Student: Which surface does this nanobody cover on its target, a cupin type-2 domain-containing protein from Burkholderiaceae?

The target sequence is: MNREAFTESLTKDGFPEAVVVTREANTEMDVHAHPFEAKALILEGEMHIRIGDSEQAYKVGDVFHLPANKPHSERYGPDGVTYLVGRK

The starting binder is: QVQLVESGGGLVQAGGSLRLSCAASGYISSIFAMGWYRQAPGKERELVAGISLRGGSTYYADSVKGRFTISRDNAKNTVYLQMNSLKPEDTAVYYCAAYDLLRPDKDYWGQGTQVTVSS

Predicted structure:
Amino acid sequence: MNREAFTESLTKDGFPEAVVVTREANTEMDVHAHPFEAKALILEGEMHIRIGDSEQAYKVGDVFHLPANKPHSERYGPDGVTYLVGRK
Amino acid sequence: QVQLVESGGGLVQAGGSLRLSCAASGYISSIFAMGWYRQAPGKERELVAGISLRGGSTYYADSVKGRFTISRDNAKNTVYLQMNSLKPEDTAVYYCAAYDLLRPDKDYWGQGTQVTVSS
């Protein structure tokens, strides 16, 4: 998905203005949850998100969607990751 | 910046109630969500309850649903956690967290307040 189409989808879904986030190479976040929904487009690098027994990789052009309060863990690729995220 | 000050913890008998408060101050105009987390000794920190400041929707962990209620007072910039029917397994340090819409890499945390539930 390109950045313009993604941004339009965020607006249609009622997300406020999205923000760019960068995460360091080869780091991770242990299982956690947060009280907001997140939808993000990968701009550079890659990340892996694990929910329960399922893990999925996200690379440039991929979109991830995390419901509020969903326990998950994250790890970031060898070049880190940069993504554009809406949260509500 | 944003400062979070928690209060209301303490020692209580099982079956009792406590109300935690989290007062937010500073540059709070872009805070869009707040939550209560807890961490028991030897356990990982877990989200207990959360509230959206944009629509008032709330979230609860299954372990506290029906017993705990999160609420807010916009006039005082304060979020509360009403904890009823407390159990020994609710014993933990409770932390308030706030999330800034414009600073996704900067979460704000209080210092924590101890809740101890005796059997």

Tutor: Numbering each chain sequentially, it covers target strand residues Val19, Val21 and Arg87, and loops around Pro16, Pro35 and Asn69. All structures and outcomes here are computed predictions, not measurements. Each trial alters the parent, the best binder so far.

Student: In CDR3, Leu102 grazes target Val19 and Arg87, while Pro104 rests on Val19 and Val21. Would L102E with P104W strengthen the grip?

Tutor: No, the predicted grip is far weaker, with no reliable pose. Losing proline's rigidity or adding charge beside valine may be responsible.

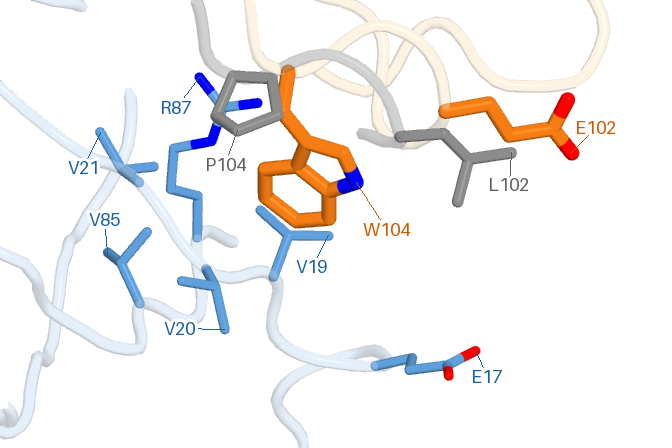
P104W and L102E near target Val19, Val21 and Arg87, with old side chains gray, new ones orange and target residues blue. These views use one predicted model apiece and draw its polar contacts as dashes; some don't hold up in repeat predictions, and the text doesn't count them.

Student: Gly50 brushes target Pro35; Leu101 lies against Pro16 and makes a backbone hydrogen bond to Arg87. Is binding preserved, improved or reduced following G50P and L101W?

Tutor: Greatly reduced, by prediction, and the placement is uncertain. Proline may strain the backbone, or tryptophan may not fit.

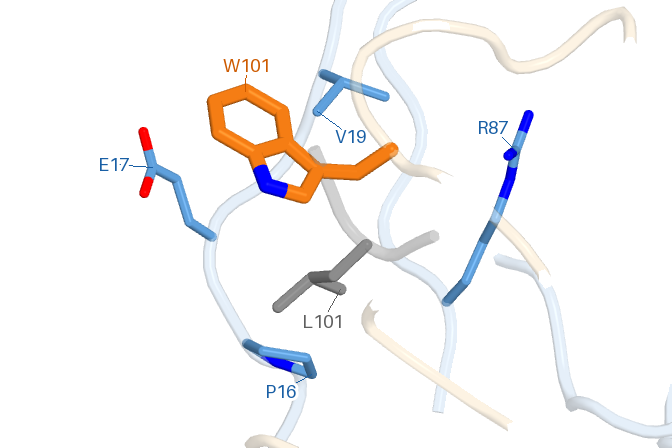
L101W near target Pro16 and Arg87.

Student: CDR1's Phe32 sits against target Phe36, Arg87 and Lys88, and Pro104 against the valines. Is the F32W, P104E variant tighter or looser?

Tutor: Much looser in the model, without a trustworthy pose. A larger ring could crowd its site, and glutamate suits valines poorly.

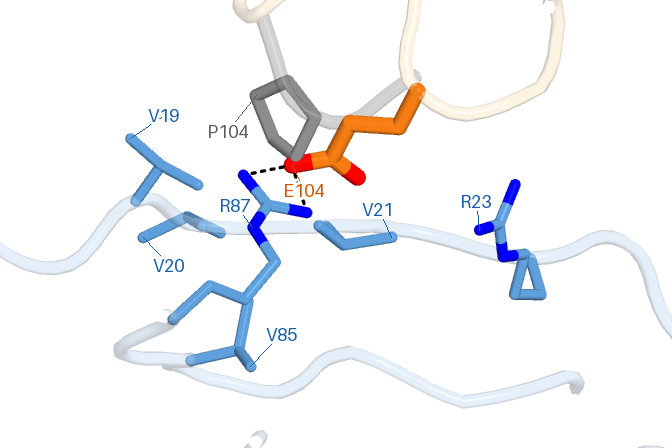
P104E near target Val19 and Val21.

Student: Gly35 skims target Pro35, and Leu101 covers Pro16. How would the binder fare with G35A and L101S?

Tutor: Likely worse, with no dependable pose. Small, polar serine may leave Pro16 uncovered, though alanine could also interfere.

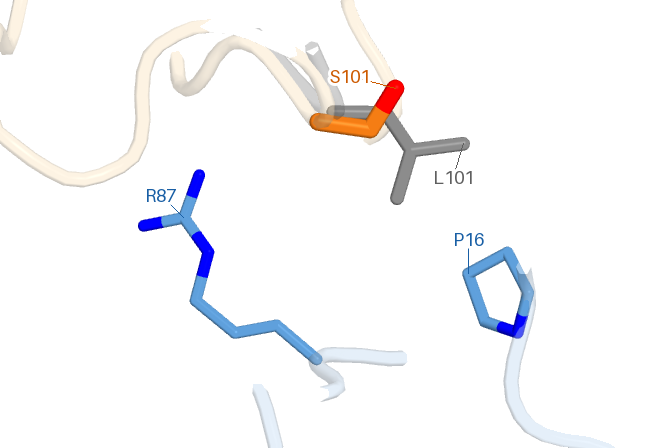
L101S near target Pro16 and Arg87.

Student: Phe32 meets target Phe36, and CDR2's Tyr59 meets Asn69. Would F32Y with Y59I strengthen binding?

Tutor: No, predicted binding falls sharply and the pose is unresolved. Either the added hydroxyl or the branched isoleucine might fit badly.

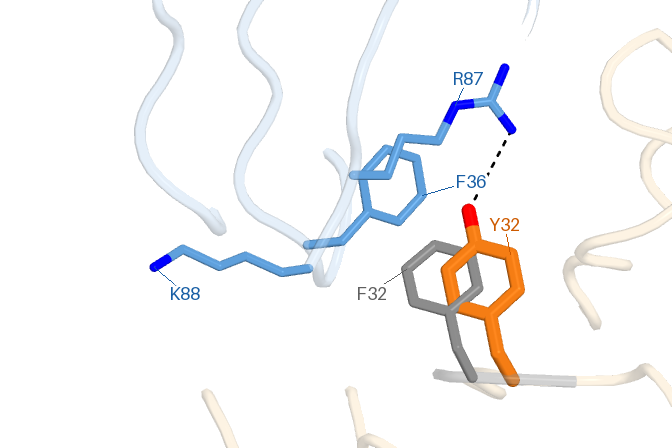
F32Y near target Phe36, Arg87 and Lys88.

Student: Ile51 grazes target Pro35, and Tyr59 touches Asn69. What happens following I51D and Y59R?

Tutor: Predicted binding is preserved. Asp51 stays peripheral, Arg59 reaches target Ala68 and Asn69, and binder Ser52 hydrogen-bonds to Lys88's backbone. Gains may offset costs; the starting design remains the parent.

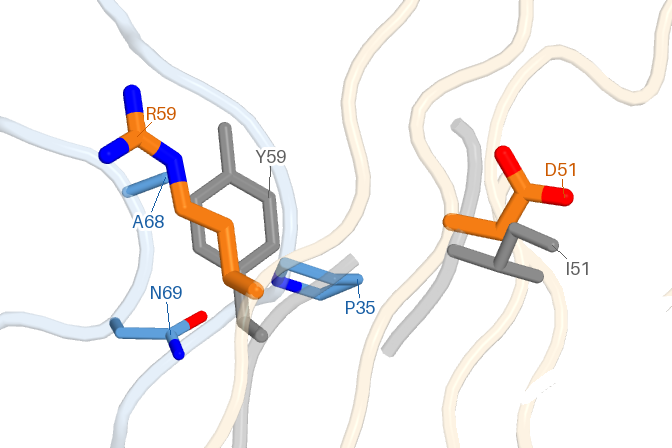
Y59R and I51D near target Pro35, Ala68 and Asn69.

Student: Tyr99 lies on target Pro35 and Phe36; Asp105 has no lasting contact. Is the Y99F, D105Q variant tighter or looser?

Tutor: Predicted tighter, so it becomes the parent. Phe99 keeps those nonpolar contacts, while Gln105 meets target Val21 and hydrogen-bonds to Thr22's backbone. Glutamine's extra length and hydrogen-donating amide plausibly help, though neither substitution is isolated.

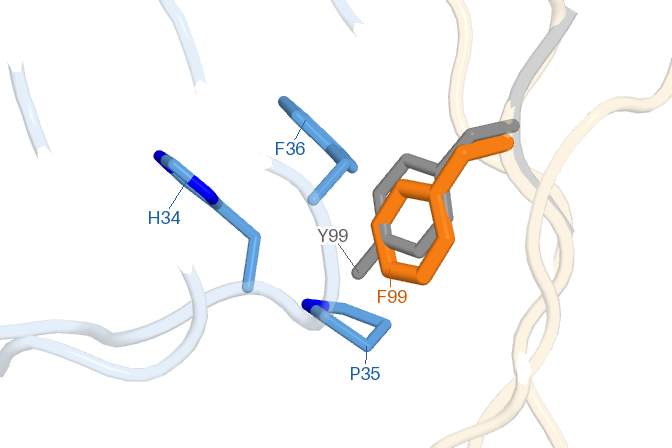
Y99F near target Pro35 and Phe36.

Student: Phe32 contacts target Phe36, Arg87 and Lys88, while Arg103 brushes Arg87. How would F32L with R103Y fare?

Tutor: Likely worse. Leu32 keeps the same partners, Tyr103 makes no lasting contact, and binder Ala33 gains target Pro35. Leucine may fill the site less well than a flat ring.

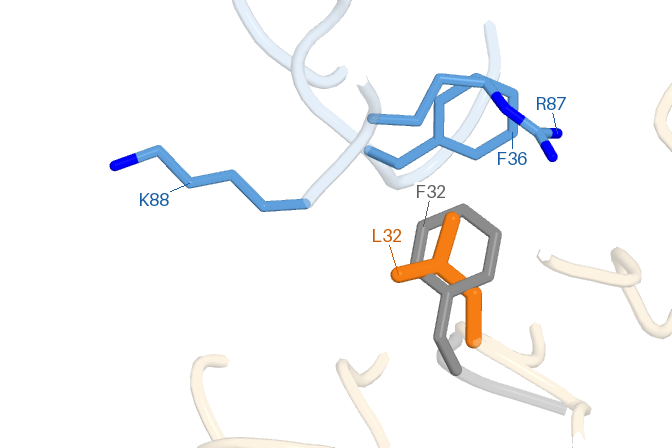
F32L near target Phe36, Arg87 and Lys88.

Student: Tyr59 rests on target Asn69, and Arg103 skims Arg87. Would Y59E with R103Q strengthen the grip?

Tutor: Yes, predicted binding strengthens, and both carry forward. Glu59 touches target Ala68 and Asn69, and binder Tyr60 gains a backbone hydrogen bond to Asn69. Gln103 still only skims Arg87, but may relieve repulsion between the arginines.

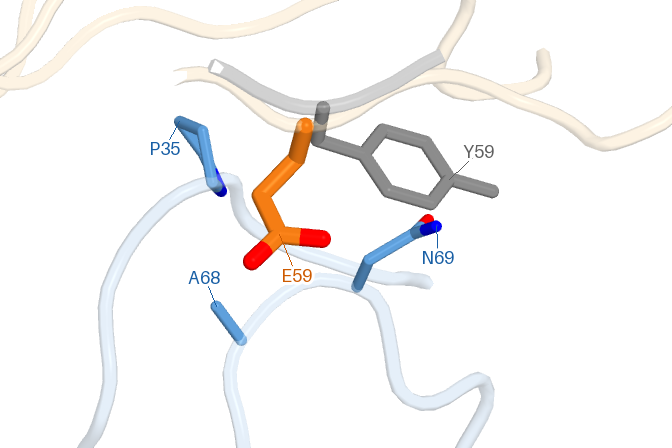
Y59E near target Ala68 and Asn69.

Student: Leu101 covers target Pro16; Gln105 now touches Val21 and Arg23 and bonds to Thr22. What follows L101I and Q105E?

Tutor: Predicted binding is greatly reduced. Ile101 keeps leucine's contacts, and Glu105 loses only Arg23, despite the opposite charge. The contacts don't explain so large a drop.

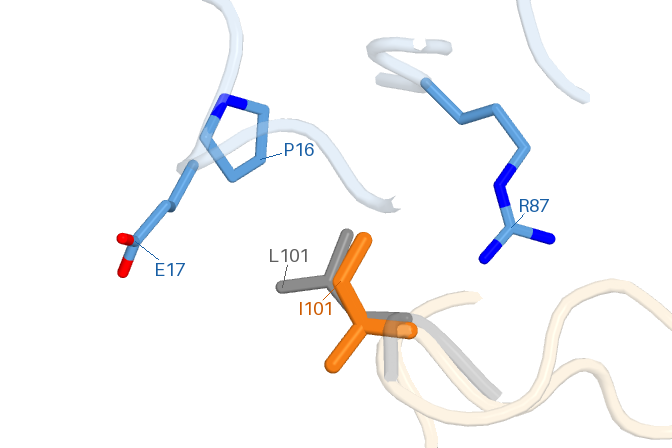
L101I near target Pro16 and Arg87.

Student: Ile51 brushes target Pro35, and Leu101 engages Pro16 and Arg87. Is the I51T, L101A variant tighter or looser?

Tutor: Far looser, as modelled. Thr51 remains marginal; Ala101 keeps the backbone bond to Arg87 but loses Pro16. That suggests leucine's side chain matters, although threonine may contribute.

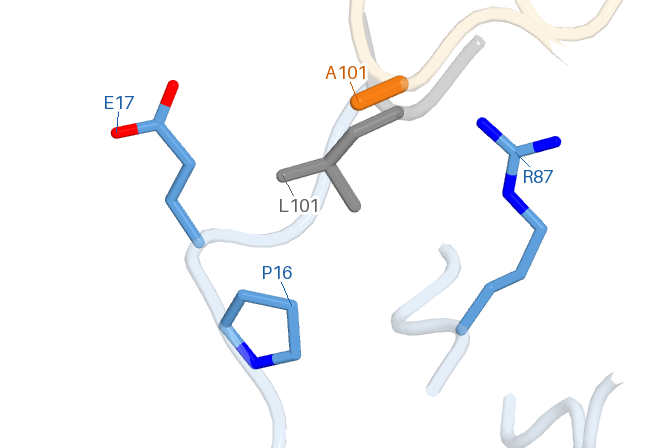
L101A near target Pro16 and Arg87.

Student: Arg54 leans on target Pro16, while Leu102 grazes Glu17, Val19 and Arg87. How would R54E with L102F fare?

Tutor: Likely on par with the parent, which stays. Glu54 loses contact, and Phe102 grazes the same residues. Arg54's contact seems dispensable, unless the effects cancel.

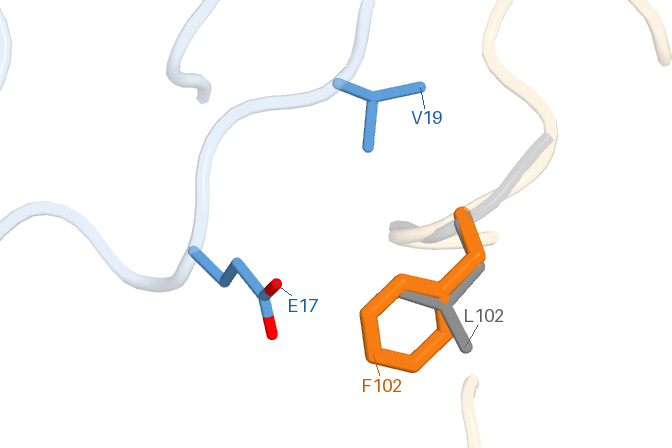
L102F near target Glu17 and Val19.

Student: Ser52 has no stable contact, and Leu102 only skims that patch around target Val19. Would S52N with L102M strengthen binding?

Tutor: Yes, by prediction, making this the parent. Asn52 brushes target Lys88, Met102 settles onto Val19, and binder Pro104 gains Arg87. Flexible, unbranched methionine may nestle where leucine and phenylalanine only graze.

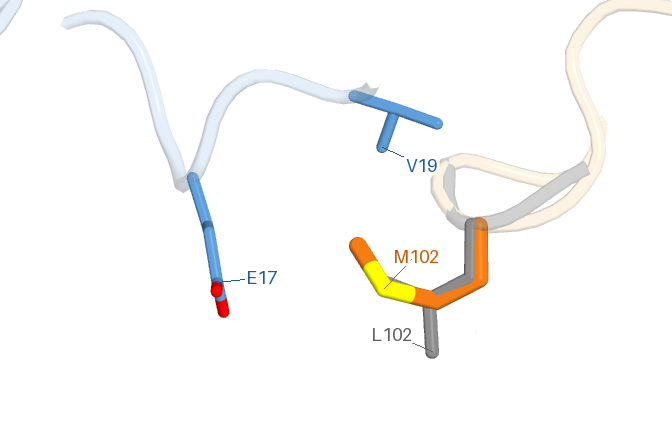
L102M near target Glu17 and Val19.

Student: Phe32 sits on target Phe36, Arg87 and Lys88, and Glu59 on Ala68 and Asn69. What follows F32A and E59S?

Tutor: Predicted binding is sharply reduced, with no credible pose. Both side chains shrink, probably giving up contact area.

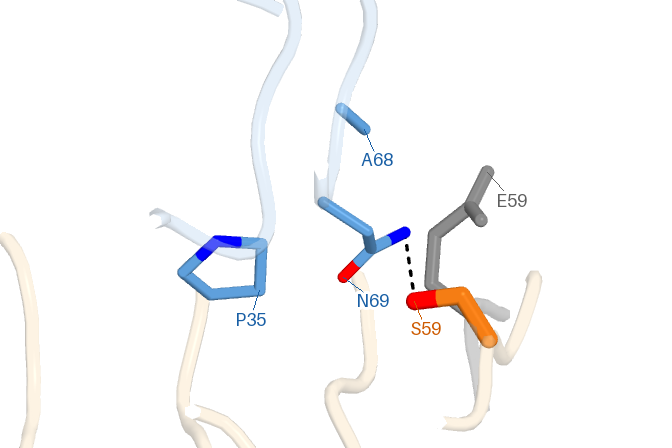
E59S near target Ala68 and Asn69.

Student: Glu59 touches that same target loop, and Gln105 spans Val21 to Arg23. Is the E59Y, Q105D variant tighter or looser?

Tutor: Predicted looser. With these starting residues restored, Tyr59 misses Ala68, binder Tyr60 loses its bond to Asn69, and Asp105 merely grazes Val21 and Arg23, without bonding to Thr22. Those lost hydrogen bonds probably matter.

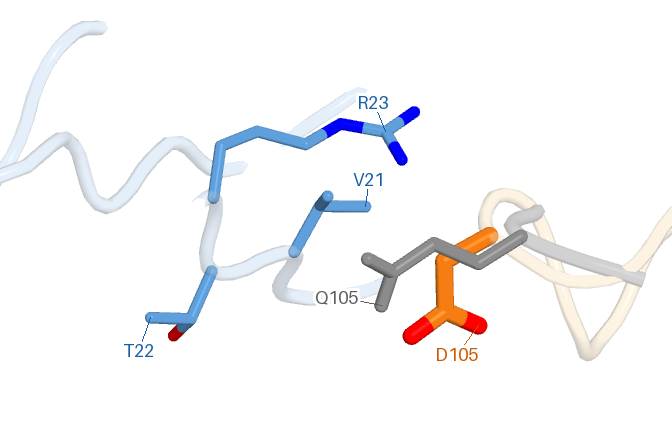
Q105D near target Val21, Thr22 and Arg23.

Student: Glu59 contacts target Ala68 and Asn69, while Asp100 makes a backbone hydrogen bond to Arg87. How would E59Q with D100S fare?

Tutor: Likely far worse. Gln59 keeps only Ala68. Ser100 retains the backbone bond, but binder Pro104 loses Arg87 and Gln105 loses Arg23. Aspartate may help hold CDR3 in shape.

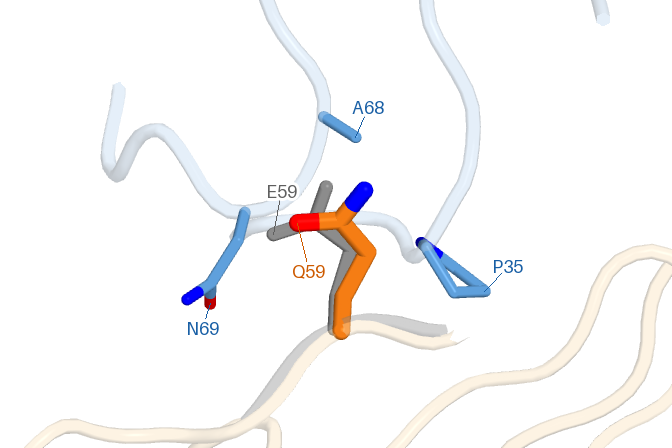
E59Q near target Ala68 and Asn69.

Student: Phe32 rests on target Phe36, Arg87 and Lys88, and Ile51 skims Pro35. Would F32V with I51V strengthen the grip?

Tutor: No, the predicted grip is far weaker and the pose uncertain. Position 51 earlier accepted aspartate alongside Y59R, so losing the ring is the likelier cause.

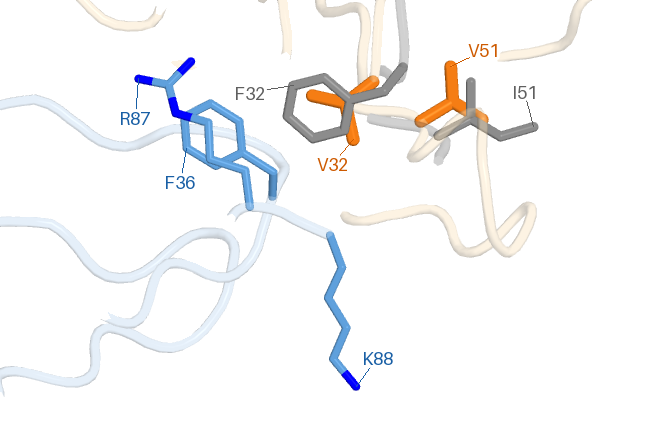
F32V and I51V, with target Phe36, Arg87 and Lys88.

Student: Which design comes out best?

Tutor: The one carrying S52N, Y59E, Y99F, L102M, R103Q and D105Q. It is predicted to bind far better than the start, with a confidently modelled interface.

Its sequence is: QVQLVESGGGLVQAGGSLRLSCAASGYISSIFAMGWYRQAPGKERELVAGINLRGGSTEYADSVKGRFTISRDNAKNTVYLQMNSLKPEDTAVYYCAAFDLMQPQKDYWGQGTQVTVSS

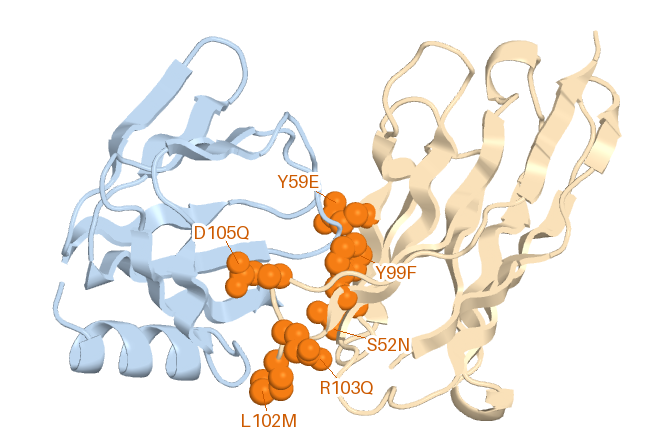
The final complex, with the target pale blue, the binder pale orange and changed side chains as orange spheres.

Student: What does this target want from a binder?

Tutor: The predictions favor nonpolar side chains of the right shape: Phe32 and Phe99 around target Phe36, Leu101 on Pro16, Met102 on Val19, and Pro104 across Val19 and Val21. Framework Leu47, never varied, covers target Ala33 to Pro35 and Asn69.

They also favor hydrogen bonds: binder Gln105 to Thr22's backbone, Tyr37 to Ala33's, and the backbones of Asp100 and Leu101 to Arg87. At the target's Asn69 loop they favor Glu59, accompanied by Tyr60's backbone bond.

Avoid replacing Phe32, Leu101 or Pro104, since every variant doing so is predicted to bind worse, and be wary of changing Asp100. Because substitutions come in pairs, each individual preference remains an inference.